The target is a tetratricopeptide-like helical protein from rosids, possibly one domain of a longer chain.

Target sequence: MATATAASFNKIERAHQMYREGRYEEALGYYTEALAVAKTKPQKIALHSNRAACYLKLHHFKKAAEECTSVLELDHKHTGALMLRAQTLVTLKEYNSALFDVNQLIELNPNSEVYHNLHARLKTQVVYHFISIWL

The site runs across several target helices, from His16 and Asn50, through a largely nonpolar stretch around Met83 and Val90, to Arg121, Gln125 and Tyr128. The binder, a 70-residue minibinder, meets it mainly with an N-terminal loop and its first helix.

Starting design: DEEDRDDFWAVFDEFDAEEEFMELLDDELEEMLEQMIPNSSDPDEKKAAKRLLKSLRRSRRKRRRRRRRR

In silico complex, binder last:
Amino acid sequence: MATATAASFNKIERAHQMYREGRYEEALGYYTEALAVAKTKPQKIALHSNRAACYLKLHHFKKAAEECTSVLELDHKHTGALMLRAQTLVTLKEYNSALFDVNQLIELNPNSEVYHNLHARLKTQVVYHFISIWL
Amino acid sequence: DEEDRDDFWAVFDEFDAEEEFMELLDDELEEMLEQMIPNSSDPDEKKAAKRLLKSLRRSRRKRRRRRRRR
């Protein structure tokens, strides 16, 4: 039986391995346990981000977006959380909210071709989404 | 000291996330176009959608080939 401290560190490394193997529910469980005892802001940011990624892979989209929001409450300039939340919002068909998050990415890095590409593609999705509603 | 490193606690990779986001957008657009084409009553809209679908599929194949070369 491992000590609580040793069990926490082993769980994080094990959770990373599980995530890379596609075992997202198991990884989520370990990240959740680690978050319960997290002491620092950077640790909480990382663990909320990891849970958001797991929830997205598990198609728990509302919970994924909530985890991203928790990250952004701790660090409003966190580009990873903005990226994940925008992706999740697209899956929920909430395109205007996704556009808001991509616009925040562009404000943080105005010269990013990646962010501008995402913005342009997202505008295309909006057009065809509205067309699809009429069918 | 190693416990304080961001890469120890985080599993998130922004490059993978960017590729996954673009793949999601491609999947959604392809699905939308596939549904629209047989159900649209506007010939100009239908023609534009077919052209876009063809271009999208070509772009997706090209992107997937580049990933395999890595």

All structures and outcomes here are predictions, untested by experiment. Each mutant is built on, and compared with, the best design so far: the incumbent.

## Positions 9 and 26

What does W9F+D26E do? It is predicted to be tolerated, and the incumbent stays. In the binder's loop, Phe9 gives up tryptophan's packing against target Phe9, Ile12, Gln43 and Leu47 but keeps the backbone hydrogen bond to Asn50. On the first helix, Glu26 preserves the salt bridge to target Arg121.

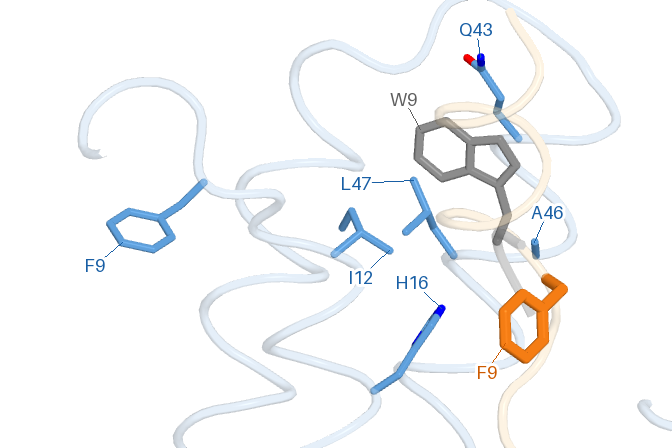
W9F near target Phe9, Ile12, Gln43 and Leu47, with the old side chain gray, the new one orange and target residues blue. In every panel, a dashed line is a polar contact in that particular model; some don't hold up in repeat predictions, and the text doesn't count them.

## Positions 10, 22 and 39

How does A10L+M22D+N39D fare? It comes out behind in the prediction. Binder Leu10 packs against target Ala46, Asp22 trades methionine's packing on Arg121 for a salt bridge, and Asp39 makes no lasting contact. Packing on target Tyr31, Gly80 and Met83 also thins, which may outweigh the new charge pair.

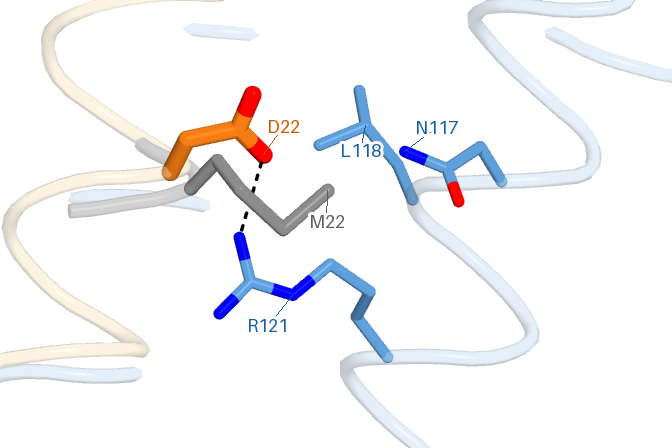
M22D beside target Asn117, Leu118 and Arg121.

## Positions 28, 32 and 44

What about E28A+M32S+D44K? This mutant is predicted to be advantageous and becomes the incumbent. Binder Ala28 loses glutamate's bonds to target Lys93 and Tyr95, nestling against Tyr95 and Gln125 instead. Ser32 hydrogen-bonds to Gln125 and still touches Tyr128, while position 44, on the second helix, has no steady target contact. Smaller side chains may let the first helix sit closer.

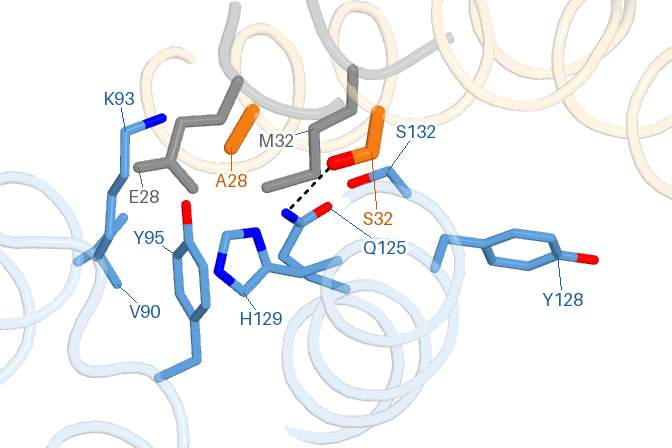
M32S and E28A near target Lys93, Tyr95, Gln125 and Tyr128.

## Positions 17 and 21

Does A17L+F21L change the picture? The predicted effect is positive, and both leucines are carried forward. Where binder Ala17 only grazed the target, Leu17 reaches Gly80, Met83 and Leu84. Leu21 retains phenylalanine's contacts with target Met83, Ala86, Gln87, Val90 and Leu118, losing only Val102. The pair plausibly covers this greasy stretch more evenly.

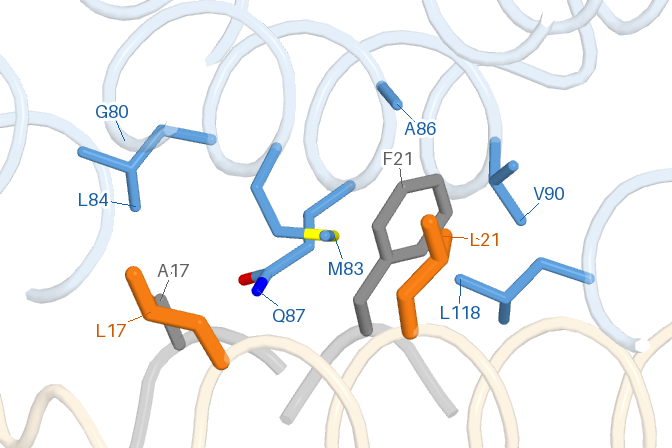
F21L and A17L among target Met83, Leu84, Gln87, Val90 and Leu118.

## Positions 21 and 33

What happens with L21F+L33Q? It comes out far behind in the prediction. Binder Phe21 regains target Val102 and Gln33 adds a hydrogen bond to Tyr128, but Ala28 and Leu29 lose contacts around Gln125. The ring may shift the helix now that Leu17 is present, or position 33 may need a nonpolar side chain; this mutant cannot separate the two.

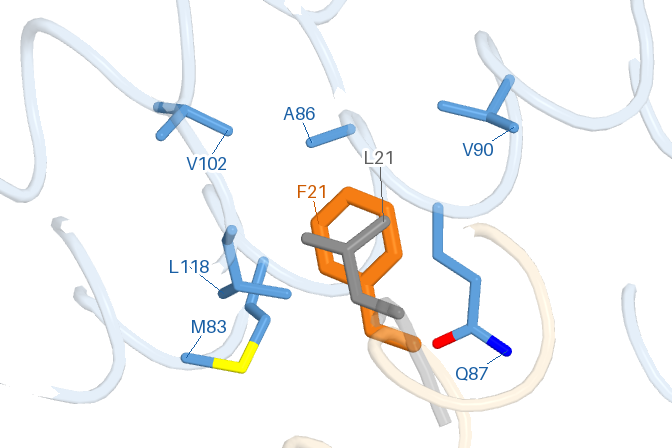
L21F among target Met83, Val90, Val102 and Leu118.

## Positions 9, 36 and 39

Where does W9F+M36I+N39K land? It comes out ahead in the prediction and takes over as incumbent. Binder Phe9 now packs against target His16. Ile36 keeps methionine's contacts with Tyr128, Ile131 and Ser132 and adds Leu135, which Lys39 touches as asparagine did. Broader nonpolar packing may help, though no one substitution can be credited.

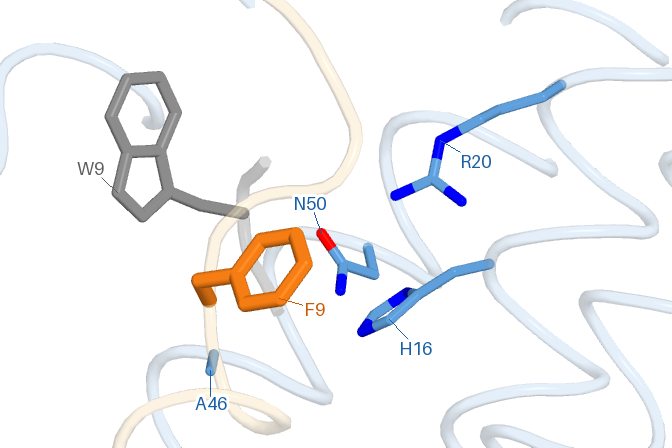
W9F near target His16, Arg20, Ala46 and Asn50.

## Positions 26 and 45

Does D26E+E45L make a difference? The prediction barely moves, so neither substitution is kept. Binder Glu26 again holds the salt bridge to target Arg121 and adds some packing, while Leu45 on the second helix settles against Ile131. Either acid seems able to partner the arginine.

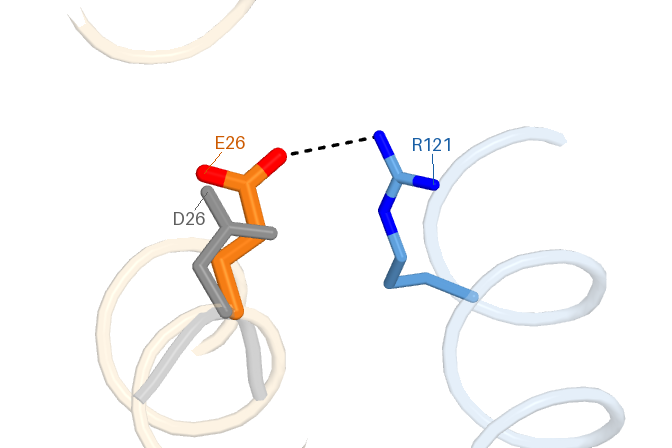
D26E beside target Arg121.

## Positions 3, 7 and 32

What comes of E3Y+D7S+S32H? The predicted effect is negative. Binder Tyr3 moves from target Phe9 to Thr5, and Ser7 loses Ile12 but gains a backbone hydrogen bond to His16. His32 hydrogen-bonds to Gln125, His129 and Ser132, yet binder Ala28 slips off Gln125. The larger side chain may prop the helix away, though the loop changes could also be responsible.

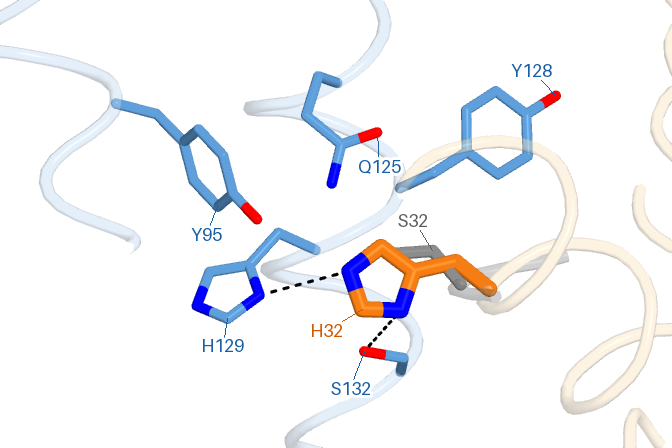
S32H near target Gln125, Tyr128, His129 and Ser132.

## Positions 2, 20 and 45

How is E2L+E20T+E45M received? It is predicted to be tolerated, without displacing the incumbent. Binder Thr20 merely packs on target Gln87, giving up glutamate's hydrogen bond there and its salt bridge to Lys57. Leu2 picks up target Thr5 and Ala6, and Met45 picks up Ile131. Either the lost bonds matter little or the new packing compensates.

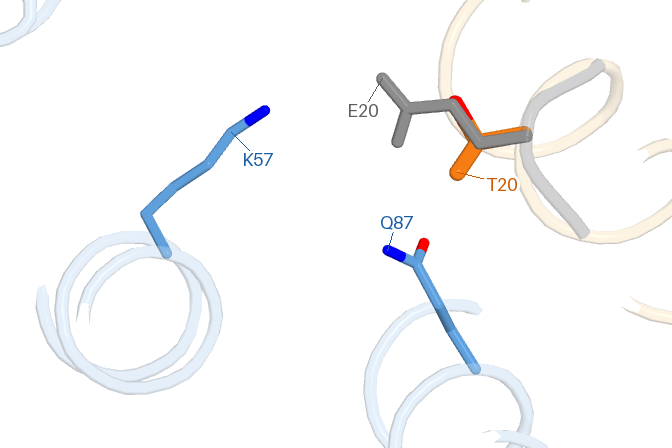
E20T near target Lys57 and Gln87.

## Positions 14, 48 and 56

What does E14T+A48S+L56A bring? It is predicted to be damaging. Binder Glu14 hydrogen-bonds to target Thr79 and the backbone of Gly80, whereas the shorter threonine makes no steady contact. Positions 48 and 56, on the second helix, hardly met the target to begin with, so losing the glutamate is the likeliest cause.

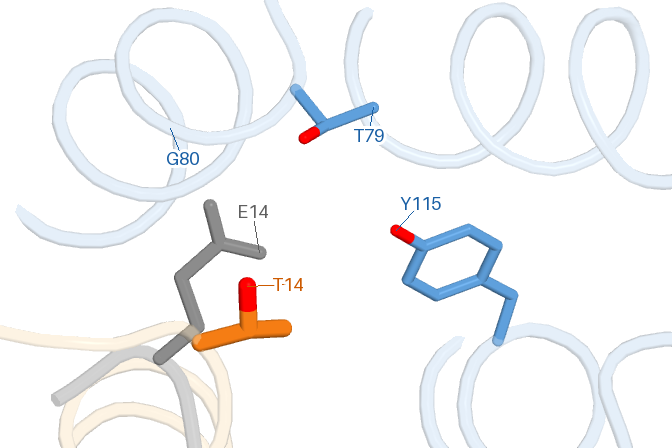
E14T near target Thr79, Gly80 and Tyr115.

## Positions 24 and 25

What is the effect of L24A+L25I? The prediction is essentially level, and the incumbent remains. Binder Ala24 largely lets go of target Gln87, while Ile25 keeps leucine's packing on Val90, Arg121 and Leu122. Binder Glu14 also loses some contact with Thr79 and Gly80, suggesting that not every contact it makes is essential.

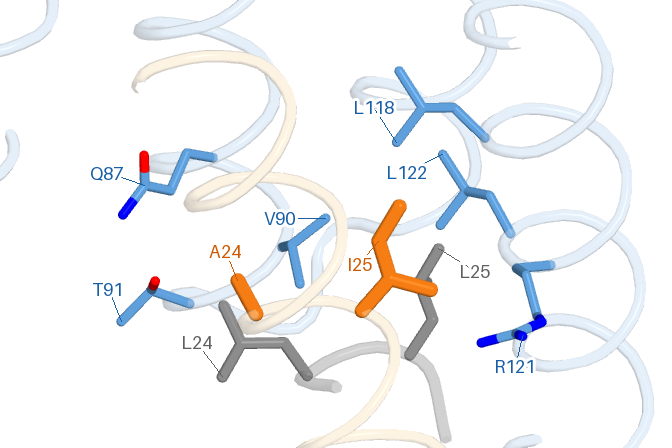
L25I and L24A near target Gln87, Val90, Arg121 and Leu122.

## Positions 14, 32 and 52

How does E14F+S32P+L52A turn out? The predicted effect is strongly negative. Binder Phe14 packs on target Met83 but cannot make glutamate's hydrogen bonds, and binder Leu17 and Glu18 both lose Met83. Pro32 drops the hydrogen bond to Gln125 and, lacking a backbone NH, probably strains the helix. Ala52 still touches target Tyr128.

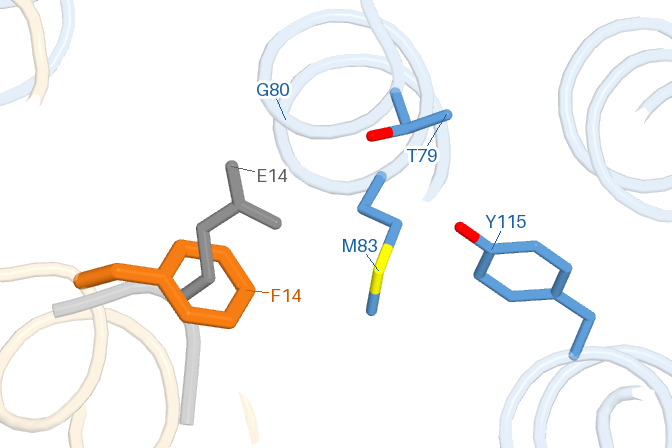
E14F near target Thr79, Gly80 and Met83.

## Positions 9, 11 and 32

And F9S+V11F+S32Q? This mutant falls behind in the prediction. Binder Ser9 scarcely reaches target His16, and Phe11 loses valine's contact with Tyr31 and its backbone hydrogen bond to Asn50. Gln32, like histidine earlier, bonds to Gln125, His129 and Ser132. Those gains may not make up for a loosened loop and Glu14's lost packing on the target.

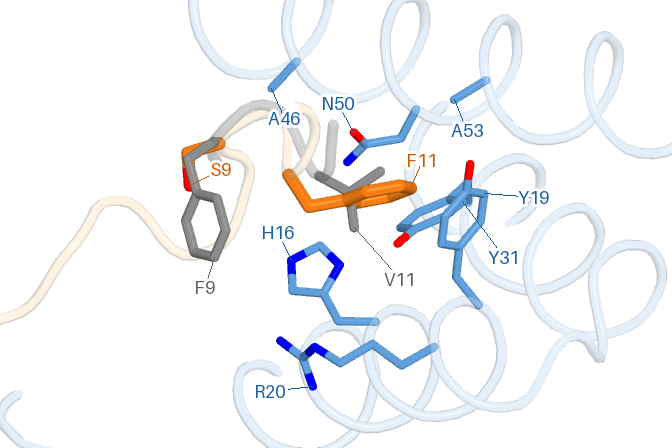
V11F and F9S near target His16, Tyr19, Tyr31 and Asn50.

## Positions 2, 8 and 18

Does E2R+F8L+E18F shift anything? It is predicted to be tolerated, and the incumbent is unchanged. Binder positions 2 and 8 have little target contact before or after. Phe18 keeps target Val114 and exchanges Met83 for Leu118, apparently an even trade.

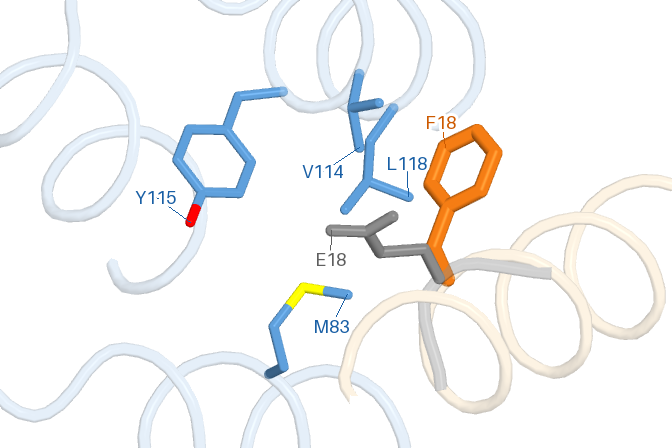
E18F near target Met83, Val114 and Leu118.

## Positions 12, 29 and 52

What follows from F12L+L29I+L52F? It is predicted to be damaging. Binder Phe12 spans target Ser49, Ala53, Gly80 and Leu84, but leucine reaches only Leu84. Ile29 leaves Tyr128 for packing on Arg121 and Gln125, while Phe52 adds Thr124. An underfilled pocket at position 12 is a plausible cause, though not an isolated one.

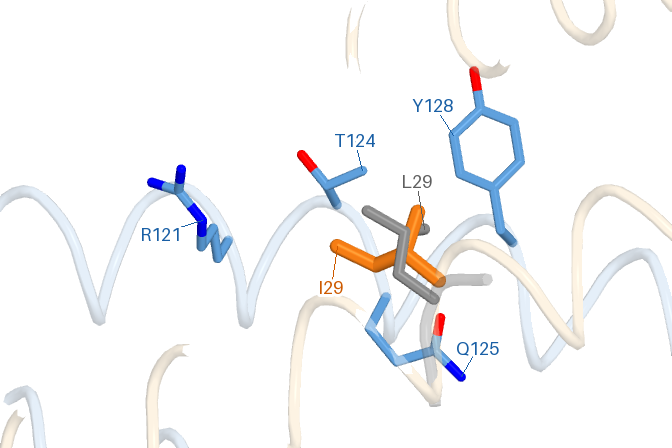
L29I near target Arg121, Thr124, Gln125 and Tyr128.

## Positions 9 and 35

How does F9H+Q35S compare? The predicted effect is neutral, and it is not adopted. Binder His9 reproduces phenylalanine's packing on target His16 and its backbone hydrogen bond to Asn50, so a polar ring seems to serve too. Position 35 only brushes target Ser132 either way.

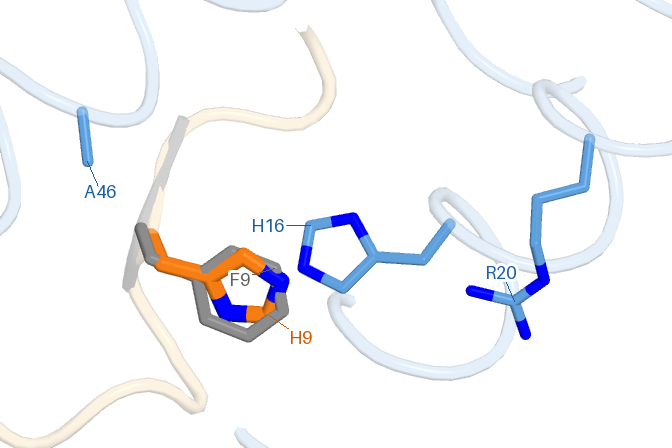
F9H near target His16, Arg20 and Ala46.

## What this target wants

The best design carries W9F+A17L+F21L+E28A+M32S+M36I+N39K+D44K. It comes out far ahead of the start in the prediction, with a confidently modelled interface.

Final design: DEEDRDDFFAVFDEFDLEEELMELLDDALEESLEQIIPKSSDPKEKKAAKRLLKSLRRSRRKRRRRRRRR

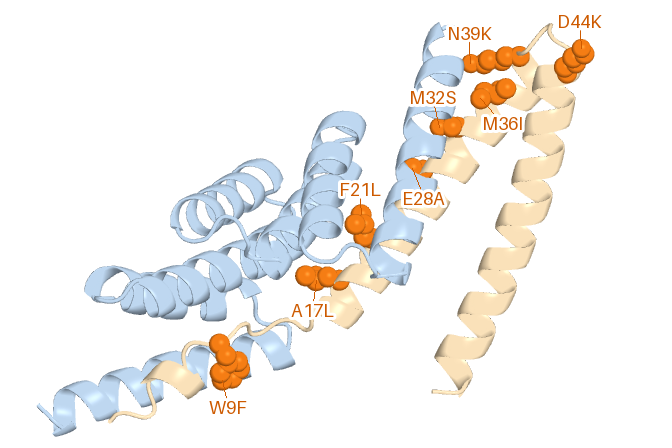
The whole final complex, with the target pale blue, the binder pale orange and side chains that differ from the start as orange spheres.

Because substitutions came in groups, each position's preference is an inference. In the binder's loop, the predictions favor a ring at 9 against target His16, valine at 11 by Asn50, and phenylalanine at 12 between Ala53 and Leu84.

Along the first helix, they favor nonpolar side chains at binder positions 17, 21, 22, 25, 29, 33 and 36, covering the target from Met83 to Leu135, with leucine at both 17 and 21. Small residues at 28 and 32 suit the area around target Gln125. Glutamate at 14 supplies hydrogen bonds to target Thr79 and Gly80, and either acid at 26 pairs with Arg121. Binder positions 2, 8, 18, 20, 24, 35 and 45 look more forgiving.

The predictions argue against replacing binder Glu14 with threonine or phenylalanine, shrinking Phe12, putting proline or a large polar residue at 32, and making 22 or 33 polar, even where that adds a hydrogen bond or salt bridge.